The starting design is an antibody Fv, a heavy and a light variable domain, modelled against a ParB/Sulfiredoxin domain-containing protein.

The target: MRLEKIEVSKIKVGDRVRKDLGDIEGLARSIEDIGLLNPITVWRGGDGTYNLVAGERRLEACKRLGWEEIEAIVLEAGESEP

The starting Fv: VH: EVQLVESGGGLVQPGGSLRLSCAASGYTGYPSITNWVRQAPGKGLEWVGWIATRYGEPTYAADFKRRFTFSLDTSKSTAYLQMNSLRAEDTAVYYCAKIEKKGLFISDLHIVWGQGTLVTVSS VL: DIQMTQSPSSLSASVGDRVTITCSASQDVFYILNWYQQKPGKAPKVLIYFASYLESGVPSRFSGSGSGTDFTLTISSLQPEDFATYYCQQIEFLPQTFGQGTKVEIK

Co-folded model of the target and the binder:
């Protein structure tokens, strides 16, 4: 696992039971003000894309701000923590 | 060097009110989050909530939402915690901690803690 | 709210010992967990961000590992200045929550 800056356009958000994302506008204002404090978590795909594991609210907020890159904890396919 | 100083602690009766201050020095005025964390004597750490400096938008842990209010005076580089309807269980050292980020990425993160101020709620 | 449970509550160890402290979350917090050191009468100090990233200036004898619900702080060779209470904190979900603490005493 590695902390990397990854392209937002390469992140796939899979189907899942959707929770209310809550106040995304408020989260976006906070991120614009102070930056992104917590990384998202993704799996690295075999095709140069990423699959979102955690941080859907943060990703959506950053997309609304027009960010091209986001910091992420990148997990390798089939890897678990050591 | 950035320093945080809490003040305003003391002895107060149950049902009373107290305002704590968290004064920052050495800051450049860069946007940041001020966290409030408390620690009852001999106990662990408890997150009270935070306020962001630019927009002053507070977030509270549920138990404090009705009795505690965060505010800012950016001209004094000071965050405030107004505590109302105090109870014996609110007796604790109250810390402020500033989380500031010089840029848009996590690698620019910095955390500074004050030394705390004691609040004692007793008859 | 997410409950964070640390183990052990306290321990005694000698200088040079390997010390391991665990932290369990009641829900998946992925990697979004910090570790803090607190000495008596002082404010906490961050040691580790995001399960495994050492804060600048923290000695390399400190390391963190884990993900999901189970996390570990390791001190590879305990030094006299390492006696303190150690806390984990999840910061993925609100409210942020701390573990109860682990007191490390030097024999």
């Amino acid at each position: 696992m590695r902390l990397e800056k990854i392209e937002v356009s390469k992140i796939k958000v899979g189907d899942r039971v959707r929770k209310d994302l809550g106040d995304i506008e408020g989260l976006a204002r906070s991120i614009e003000d102070i930056g992104l404090l917590n990384p998202i978590t993704v799996w690295r795909g075999g095709d140069g894309t990423y699959n979102l594991v955690a941080g859907e609210r943060r990703l959506e907020a950053c997309k609304r701000l027009g960010w091209e890159e986001i910091e992420a904890i990148v997990l390798e396919a089939g890897e678990s923590e050591p | 060097e950035v320093q945080l100083v809490e003040s305003g602690g003391g002895l107060v009766q149950p049902g009373g009110s107290l305002r704590l201050s968290c004064a920052a020095s050495g800051y450049t005025g860069y946007p940041s989050i001020t966290n409030w964390v408390r620690q009852a004597p001999g106990k662990g750490l408890e997150w009270v909530g935070w306020i962001a400096t630019r927009y002053g938008e507070p977030t509270y842990a549920a138990d404090f939402k009705r009795r505690f209010t965060f505010s800012l005076d950016t001209s004094k580089s000071t965050a405030y915690l107004q505590m109302n309807s105090l109870r014996a269980e609110d007796t604790a050292v109250y810390y402020c901690a500033k989380i500031e980020k010089k840029g848009l990425f996590i690698s620019d993160l910095h955390i500074v803690w004050g030394q705390g101020t004691l609040v004692t709620v007793s008859s | 709210d997410i409950q964070m449970t640390q183990s052990p509550s306290s321990l005694s160890a000698s200088v040079g010992d390997r010390v391991t402290i665990t932290c369990s979350a009641s829900q998946d917090v992925f990697y979004i967990l910090n570790w803090y050191q607190q000495k008596p009468g002082k404010a906490p100090k961050v040691l580790i961000y995001f399960a495994s990233y050492l804060e600048s200036g923290v000695p390399s004898r400190f390391s963190g590992s884990g993900s999901g619900t189970d996390f570990t702080l390791t001190i590879s060779s305990l030094q006299p200045e390492d006696f303190a209470t150690y806390y984990c904190q999840q910061i993925e979900f609100l409210p942020q929550t701390f573990g109860q603490g682990t007191k490390v005493e030097i024999k």

All structures and binding outcomes here are computed, not measured. Numbering runs sequentially along each chain, without an antibody scheme, and binder residues are marked heavy or light.

The heavy chain sits over the target's Asp33, Ile34 and the loop that follows, with CDR-H3 reaching Lys5 and Glu71. The light chain covers target Asn38, Pro39 and the strand residues Leu3, Thr41, Ile73 and Leu75. Each step mutates the best design so far, called the parent.

## Step 1: heavy P31K and A52N, light E92D

Heavy Pro31 rests on target Asp33 and Ile34, heavy Ala52 grazes Asp33, and light Glu92 forms a salt bridge with target Arg58. Does this variant bind more tightly than the parent?

No, predicted binding is weaker, and the parent stays. No reliable pose emerges, so contacts cannot tell us which mutation is responsible.

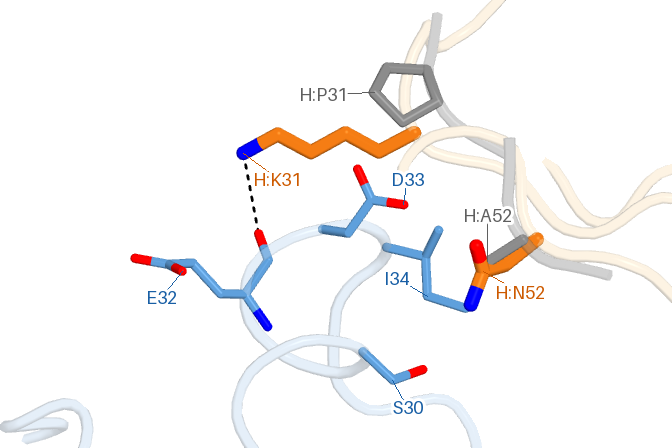
Heavy P31K and A52N near target Asp33 and Ile34, with old side chains gray, new ones orange and target residues blue. Each close-up shows one of several predicted models, with close polar atoms joined by dashes; a bond that most other predictions lack is treated as absent in the text.

## Step 2: heavy I106P and D108N

In CDR-H3, heavy Ile106 lies against target Leu37, Asn38, Pro39 and Glu71, and its backbone hydrogen-bonds to Glu71. Heavy Asp108 has no lasting contact. Is this pair an improvement?

Yes, a predicted improvement, and it becomes the parent. Heavy Pro106 loses the hydrogen bond but adds target Leu36 to its packing, while heavy Asn108 stays off the target. Heavy Leu104 gains a backbone hydrogen bond with Leu36, and heavy Trp50 meets Leu37. Proline may stiffen the loop in a useful shape, though neither mutation is tested alone.

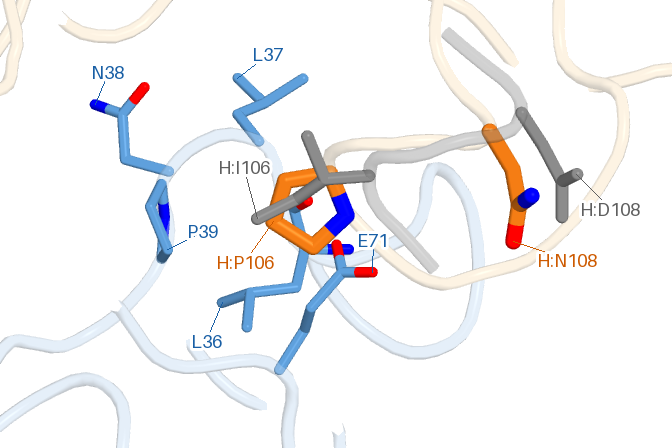
Heavy I106P and D108N, with target Leu36 to Pro39 and Glu71.

## Step 3: heavy P106I, light Y31W and I32Y

Heavy Pro106 covers target Leu36 to Pro39 and Glu71. In CDR-L1, light Tyr31 touches target Met1, Thr41, Ile73 and Leu75, and light Ile32 touches Asn38 and Pro39. Do these mutations weaken or strengthen the grip?

Neither: the modelled grip is essentially unchanged, and the parent stays. Light Trp31 keeps target Thr41 and Leu75, and light Tyr32 adds hydrogen bonds to Thr41 and the Pro39 backbone. Heavy Ile106 regains its bond to target Glu71, but heavy Arg54 loses a salt bridge with Asp33. Gains and losses may cancel.

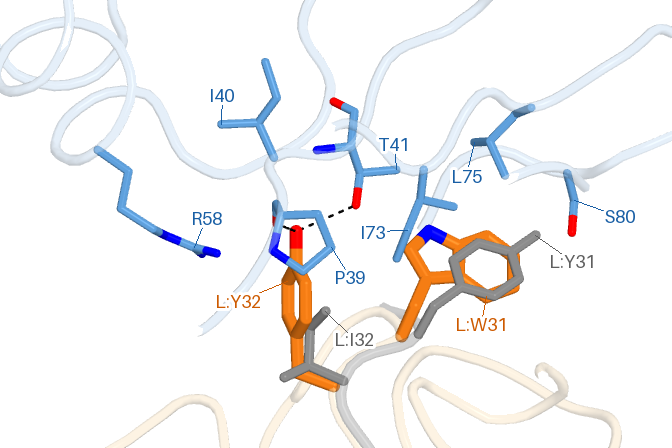
Light Y31W and I32Y among target Pro39, Thr41, Arg58 and Leu75.

## Step 4: light Y31K and I32V

Light Tyr31 lies on the largely nonpolar patch around target Leu75, and light Ile32 on Asn38 and Pro39. Does a lysine and valine pair bind more tightly?

No, predicted binding is far weaker, and the variant cannot be placed with confidence. Putting a charge on that patch is a plausible cost, although the smaller valine may contribute.

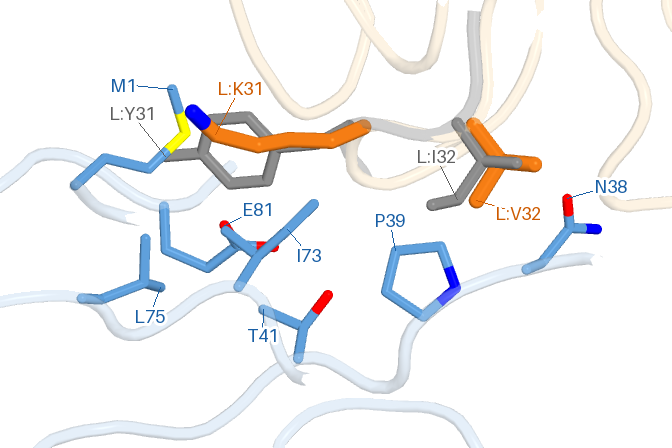
Light Y31K and I32V laid onto the parent's pose, near target Met1, Asn38, Pro39 and Leu75.

## Step 5: heavy S32Q, L104Y and F105N

Heavy Ser32 brushes target Ile34. Heavy Leu104 bonds to the target's Leu36 backbone and touches Trp67, while heavy Phe105 spreads across Lys5, Trp67 and Glu69 to Glu71. Is this variant an improvement?

No, it is a predicted setback. Heavy Gln32 remains peripheral, heavy Tyr104 moves to target Lys5, and heavy Asn105 holds no steady contact. A small polar side chain may be a poor substitute for the ring, and a new salt bridge from heavy Lys101 to target Glu71 does not rescue the design.

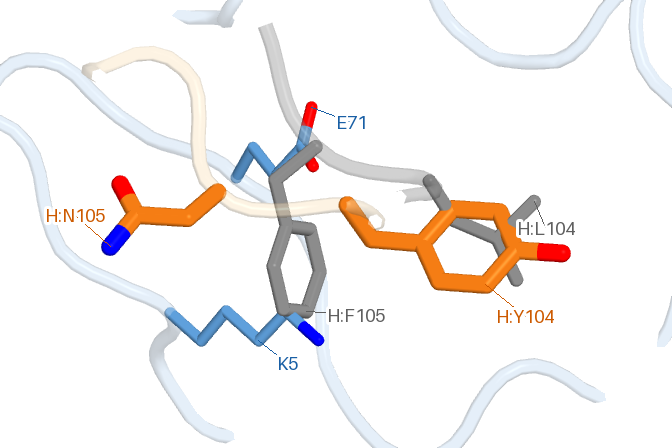
Heavy F105N and L104Y near target Lys5 and Glu71, with the parent laid onto the new pose.

## Step 6: heavy R54Y and F105R, light Y31R

Heavy Arg54 pairs with target Asp33, heavy Phe105 lies around target Lys5 and Trp67, and light Tyr31 covers the Leu75 patch. Does this combination loosen or tighten the grip?

It loosens the predicted grip greatly, leaving no dependable pose. Removing a salt bridge and swapping packed rings for charges could both hurt, but their shares are unknown.

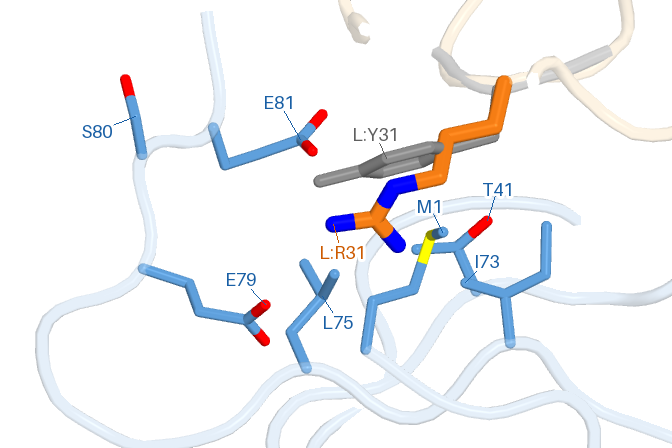
Light Y31R laid onto the parent's pose, near target Met1, Thr41, Ile73 and Leu75.

## Step 7: heavy F105Y, light A51T and Y53F

Heavy Phe105 still has its broad contact around target Lys5 and Trp67. In CDR-L2, light Ala51 has no steady partner, while light Tyr53 touches target Arg2 and Leu3 and hydrogen-bonds to the Leu3 backbone. Does this variant bind more tightly?

Yes, it is predicted to, and it becomes the parent. Light Phe53 gives up the hydrogen bond and adds target Met1, which light Thr51 also grazes. Heavy Tyr105 only skims target Glu71, as heavy Lys101 pairs with that residue and heavy Pro106 reaches Leu3.

Step 5 shows a similar CDR-H3 rearrangement, so that alone cannot explain the gain. Nonpolar packing at the target's N-terminus may help, but no mutation is isolated.

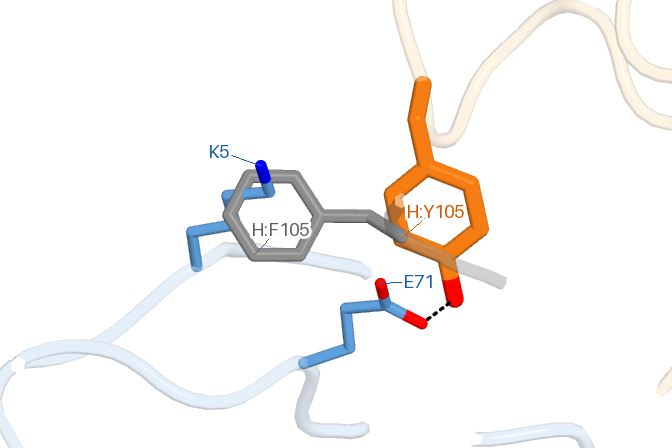
Heavy F105Y near target Lys5 and Glu71, with the previous parent laid onto the new pose.

## Step 8: light Y31F

Light Tyr31 now touches target Met1, Thr41 and Leu75. Is removing its hydroxyl an improvement?

No, predicted binding is on par, and tyrosine stays. Light Phe31 keeps those contacts and adds target Ile73, suggesting that the ring matters more than the hydroxyl.

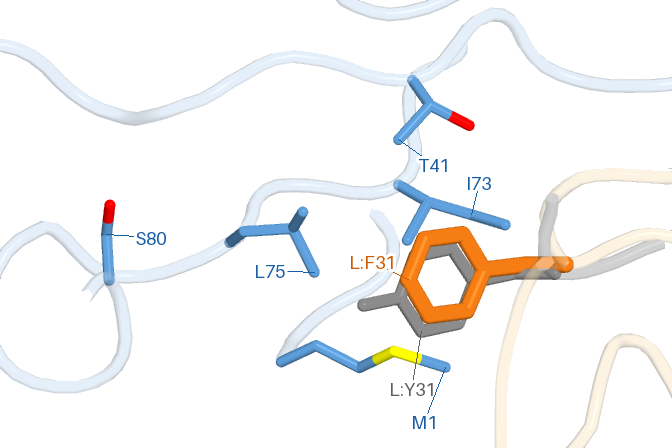
Light Y31F beside target Met1, Thr41, Ile73 and Leu75.

## Step 9: heavy P31L, light F50T and F53M

Heavy Pro31 touches target Ile34, light Phe50 rests on Pro39, and light Phe53 covers Met1 to Leu3. Do these mutations weaken or strengthen the grip?

They weaken the modelled grip sharply. Heavy Leu31 adds target Asp33, but light Thr50 makes only glancing contacts and light Met53 keeps just Leu3. Losing the broad aromatic faces of CDR-L2 is a likely cause, though the proline change may matter too.

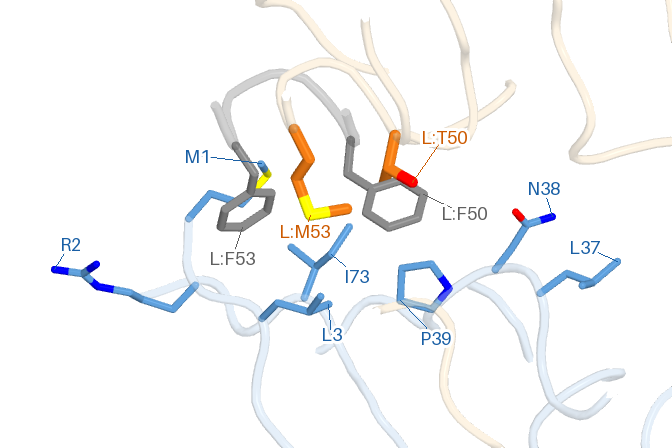
Light F50T and F53M near target Met1, Arg2, Leu3 and Pro39.

## Step 10: heavy Y55T

Heavy Tyr55, in CDR-H2, only brushes Asp33 on a target helix. Does the threonine variant bind more tightly?

Yes, predicted binding is tighter, and this is the new parent. Heavy Thr55 sits against Asp33 and hydrogen-bonds to it, and heavy Arg54 recovers its salt bridge there. Heavy Tyr105 also gains target Glu4 and Lys5. The short side chain probably places a hydroxyl by the carboxylate where the long tyrosine cannot.

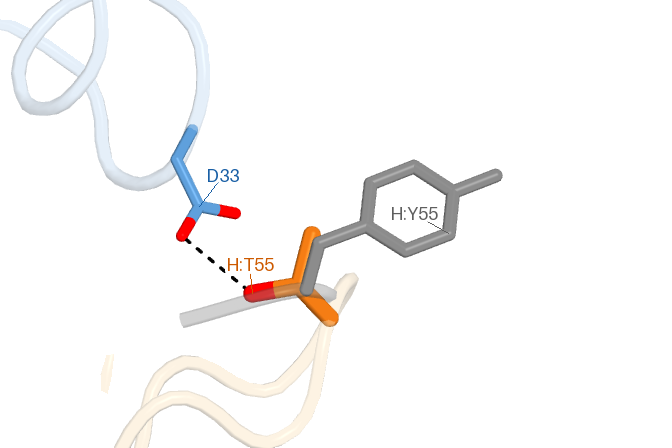
Heavy Y55T beside target Asp33.

## Step 11: heavy R54K, light Y31E and I91R

Heavy Arg54 pairs with target Asp33. Light Tyr31 touches target Met1, Thr41, Leu75 and Pro82 and bonds to the Ser80 backbone. Light Ile91 holds target Asn38 through packing and a backbone hydrogen bond. Is this variant an improvement?

No, it is a large step backward in the prediction. Heavy Lys54 and light Glu31 hardly reach the target, and light Arg91 keeps only the backbone bond. Any of these losses could matter, and glutamate seems ill suited to a nonpolar patch.

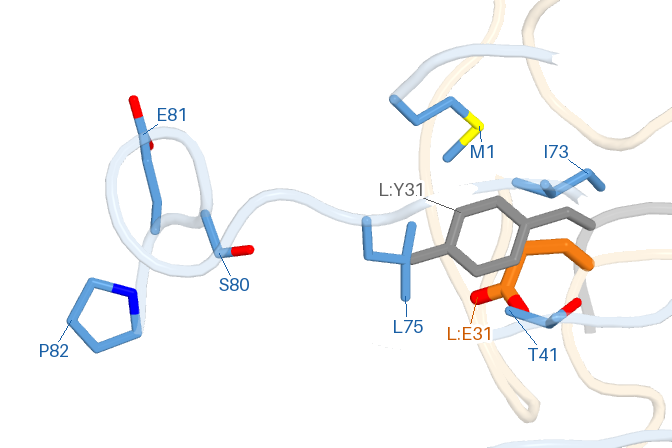
Light Y31E near target Met1, Thr41, Leu75 and Pro82.

## Step 12: heavy K101I

Heavy Lys101, in CDR-H3, forms a salt bridge with target Glu71. Does isoleucine weaken or strengthen the grip?

It weakens the computed grip. Heavy Ile101 settles on target Gly35, Leu36 and Leu37, and heavy Leu104 regains its Leu36 bond. However, the salt bridge disappears, along with heavy Thr55's bond to target Asp33 and heavy Pro106's contact with Leu3. The new packing apparently cannot repay those losses.

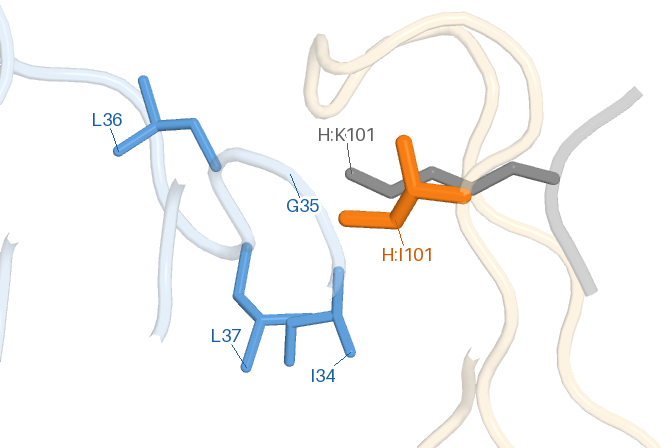
Heavy K101I near target Ile34 to Leu37, with the parent laid onto the new pose.

## Step 13: light D28E, Y31K and I32N

Light Asp28 grazes target Pro82, light Tyr31 covers the Leu75 patch, and light Ile32 lies on Asn38 and Pro39. Does this version of CDR-L1 bind more tightly?

No, predicted binding is much weaker, and the pose shifts. Light Glu28 skims target Arg18, while light Lys31 and Asn32 trade their packing for hydrogen bonds to the target's Pro82 backbone and Asn38, respectively. Such bonds compete with water and probably cannot replace buried nonpolar surface.

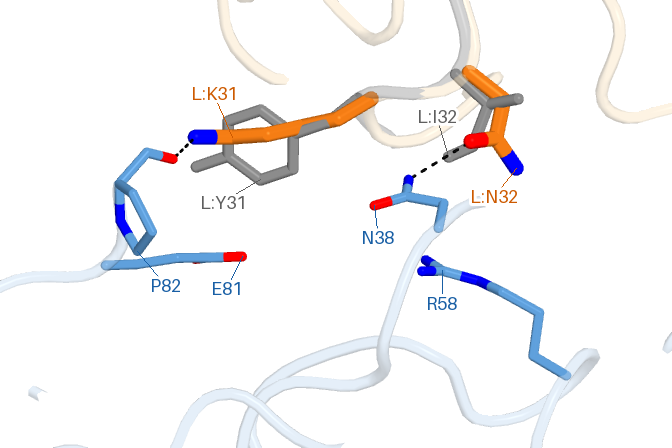
Light Y31K and I32N near target Asn38 and Pro82, with the parent laid onto the new pose.

## Step 14: light I91V

Light Ile91, in CDR-L3, leans on target Asn38 and bonds to it through the backbone. Is valine an improvement?

No, it is predicted to be on par, so isoleucine stays. Light Val91 loses the packing but keeps the hydrogen bond, suggesting that the extra carbon adds little.

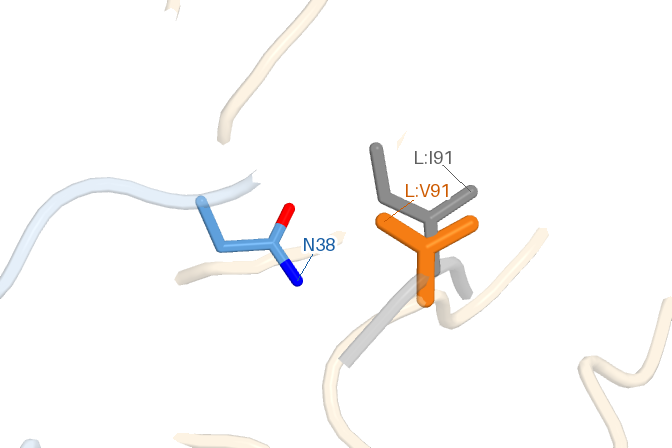
Light I91V beside target Asn38.

## Step 15: heavy T55I and K101Y, light F53Y

Heavy Thr55 bonds to target Asp33, heavy Lys101 pairs with Glu71, and light Phe53 covers Met1 to Leu3. Do these mutations weaken or strengthen the grip?

They weaken the predicted grip greatly. Heavy Ile55 touches target Asp33 without a hydrogen bond, and heavy Tyr101 lies on Ile34 with no salt bridge. Light Tyr53 exchanges target Met1 for a bond to the Leu3 backbone. Losing polar contacts to both acidic residues is the likely cost, consistent with steps 10 and 12.

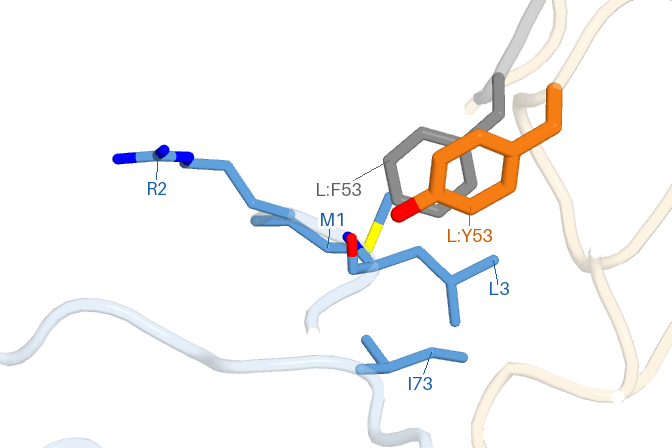
Light F53Y near target Met1, Arg2, Leu3 and Ile73.

## The resulting design

The best design comes from step 10 and carries heavy Y55T, F105Y, I106P and D108N with light A51T and Y53F. It is predicted to bind far better than the start, with moderate confidence in the modelled interface.

Its sequence: VH: EVQLVESGGGLVQPGGSLRLSCAASGYTGYPSITNWVRQAPGKGLEWVGWIATRTGEPTYAADFKRRFTFSLDTSKSTAYLQMNSLRAEDTAVYYCAKIEKKGLYPSNLHIVWGQGTLVTVSS VL: DIQMTQSPSSLSASVGDRVTITCSASQDVFYILNWYQQKPGKAPKVLIYFTSFLESGVPSRFSGSGSGTDFTLTISSLQPEDFATYYCQQIEFLPQTFGQGTKVEIK

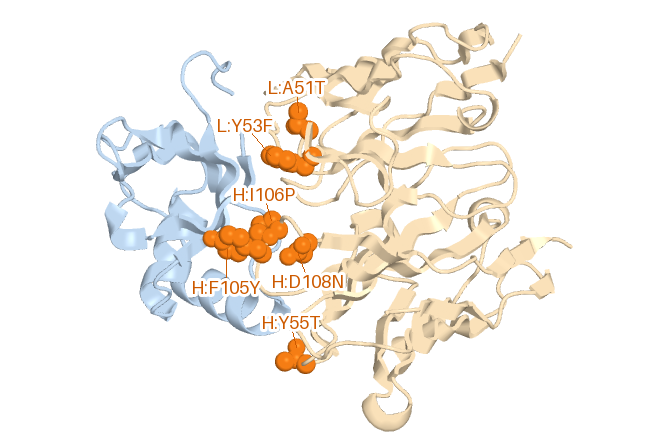
The final complex, with the target pale blue, the binder pale orange and side chains that differ from the start as orange spheres.

## What this target wants

The predictions favor well-placed polar partners for the target's acids. Target Asp33 suits a short hydroxyl side chain at heavy 55, beside heavy Arg54, and target Glu71 suits lysine at heavy 101. Single mutations support the choices at heavy 55 and 101, making these the firmest lessons.

On the light chain, they favor nonpolar packing: an aromatic ring at light 31 over target Met1, Thr41 and Leu75, rings at light 50 and 53 for Pro39 and the N-terminus, and a bulky side chain at light 32. Proline at heavy 106 and a ring at heavy 105 also accompany better predictions. These preferences rest mostly on combined mutations and are less certain. Light 91 holds target Asn38 through its backbone and tolerates valine, while light Glu92 pairs with target Arg58.

The predictions argue against a charge at light 31, since every variant with one fares far worse, though always alongside other mutations. They also disfavor stripping the rings from CDR-L2, or giving up the polar contacts to Asp33 and Glu71 for extra nonpolar packing.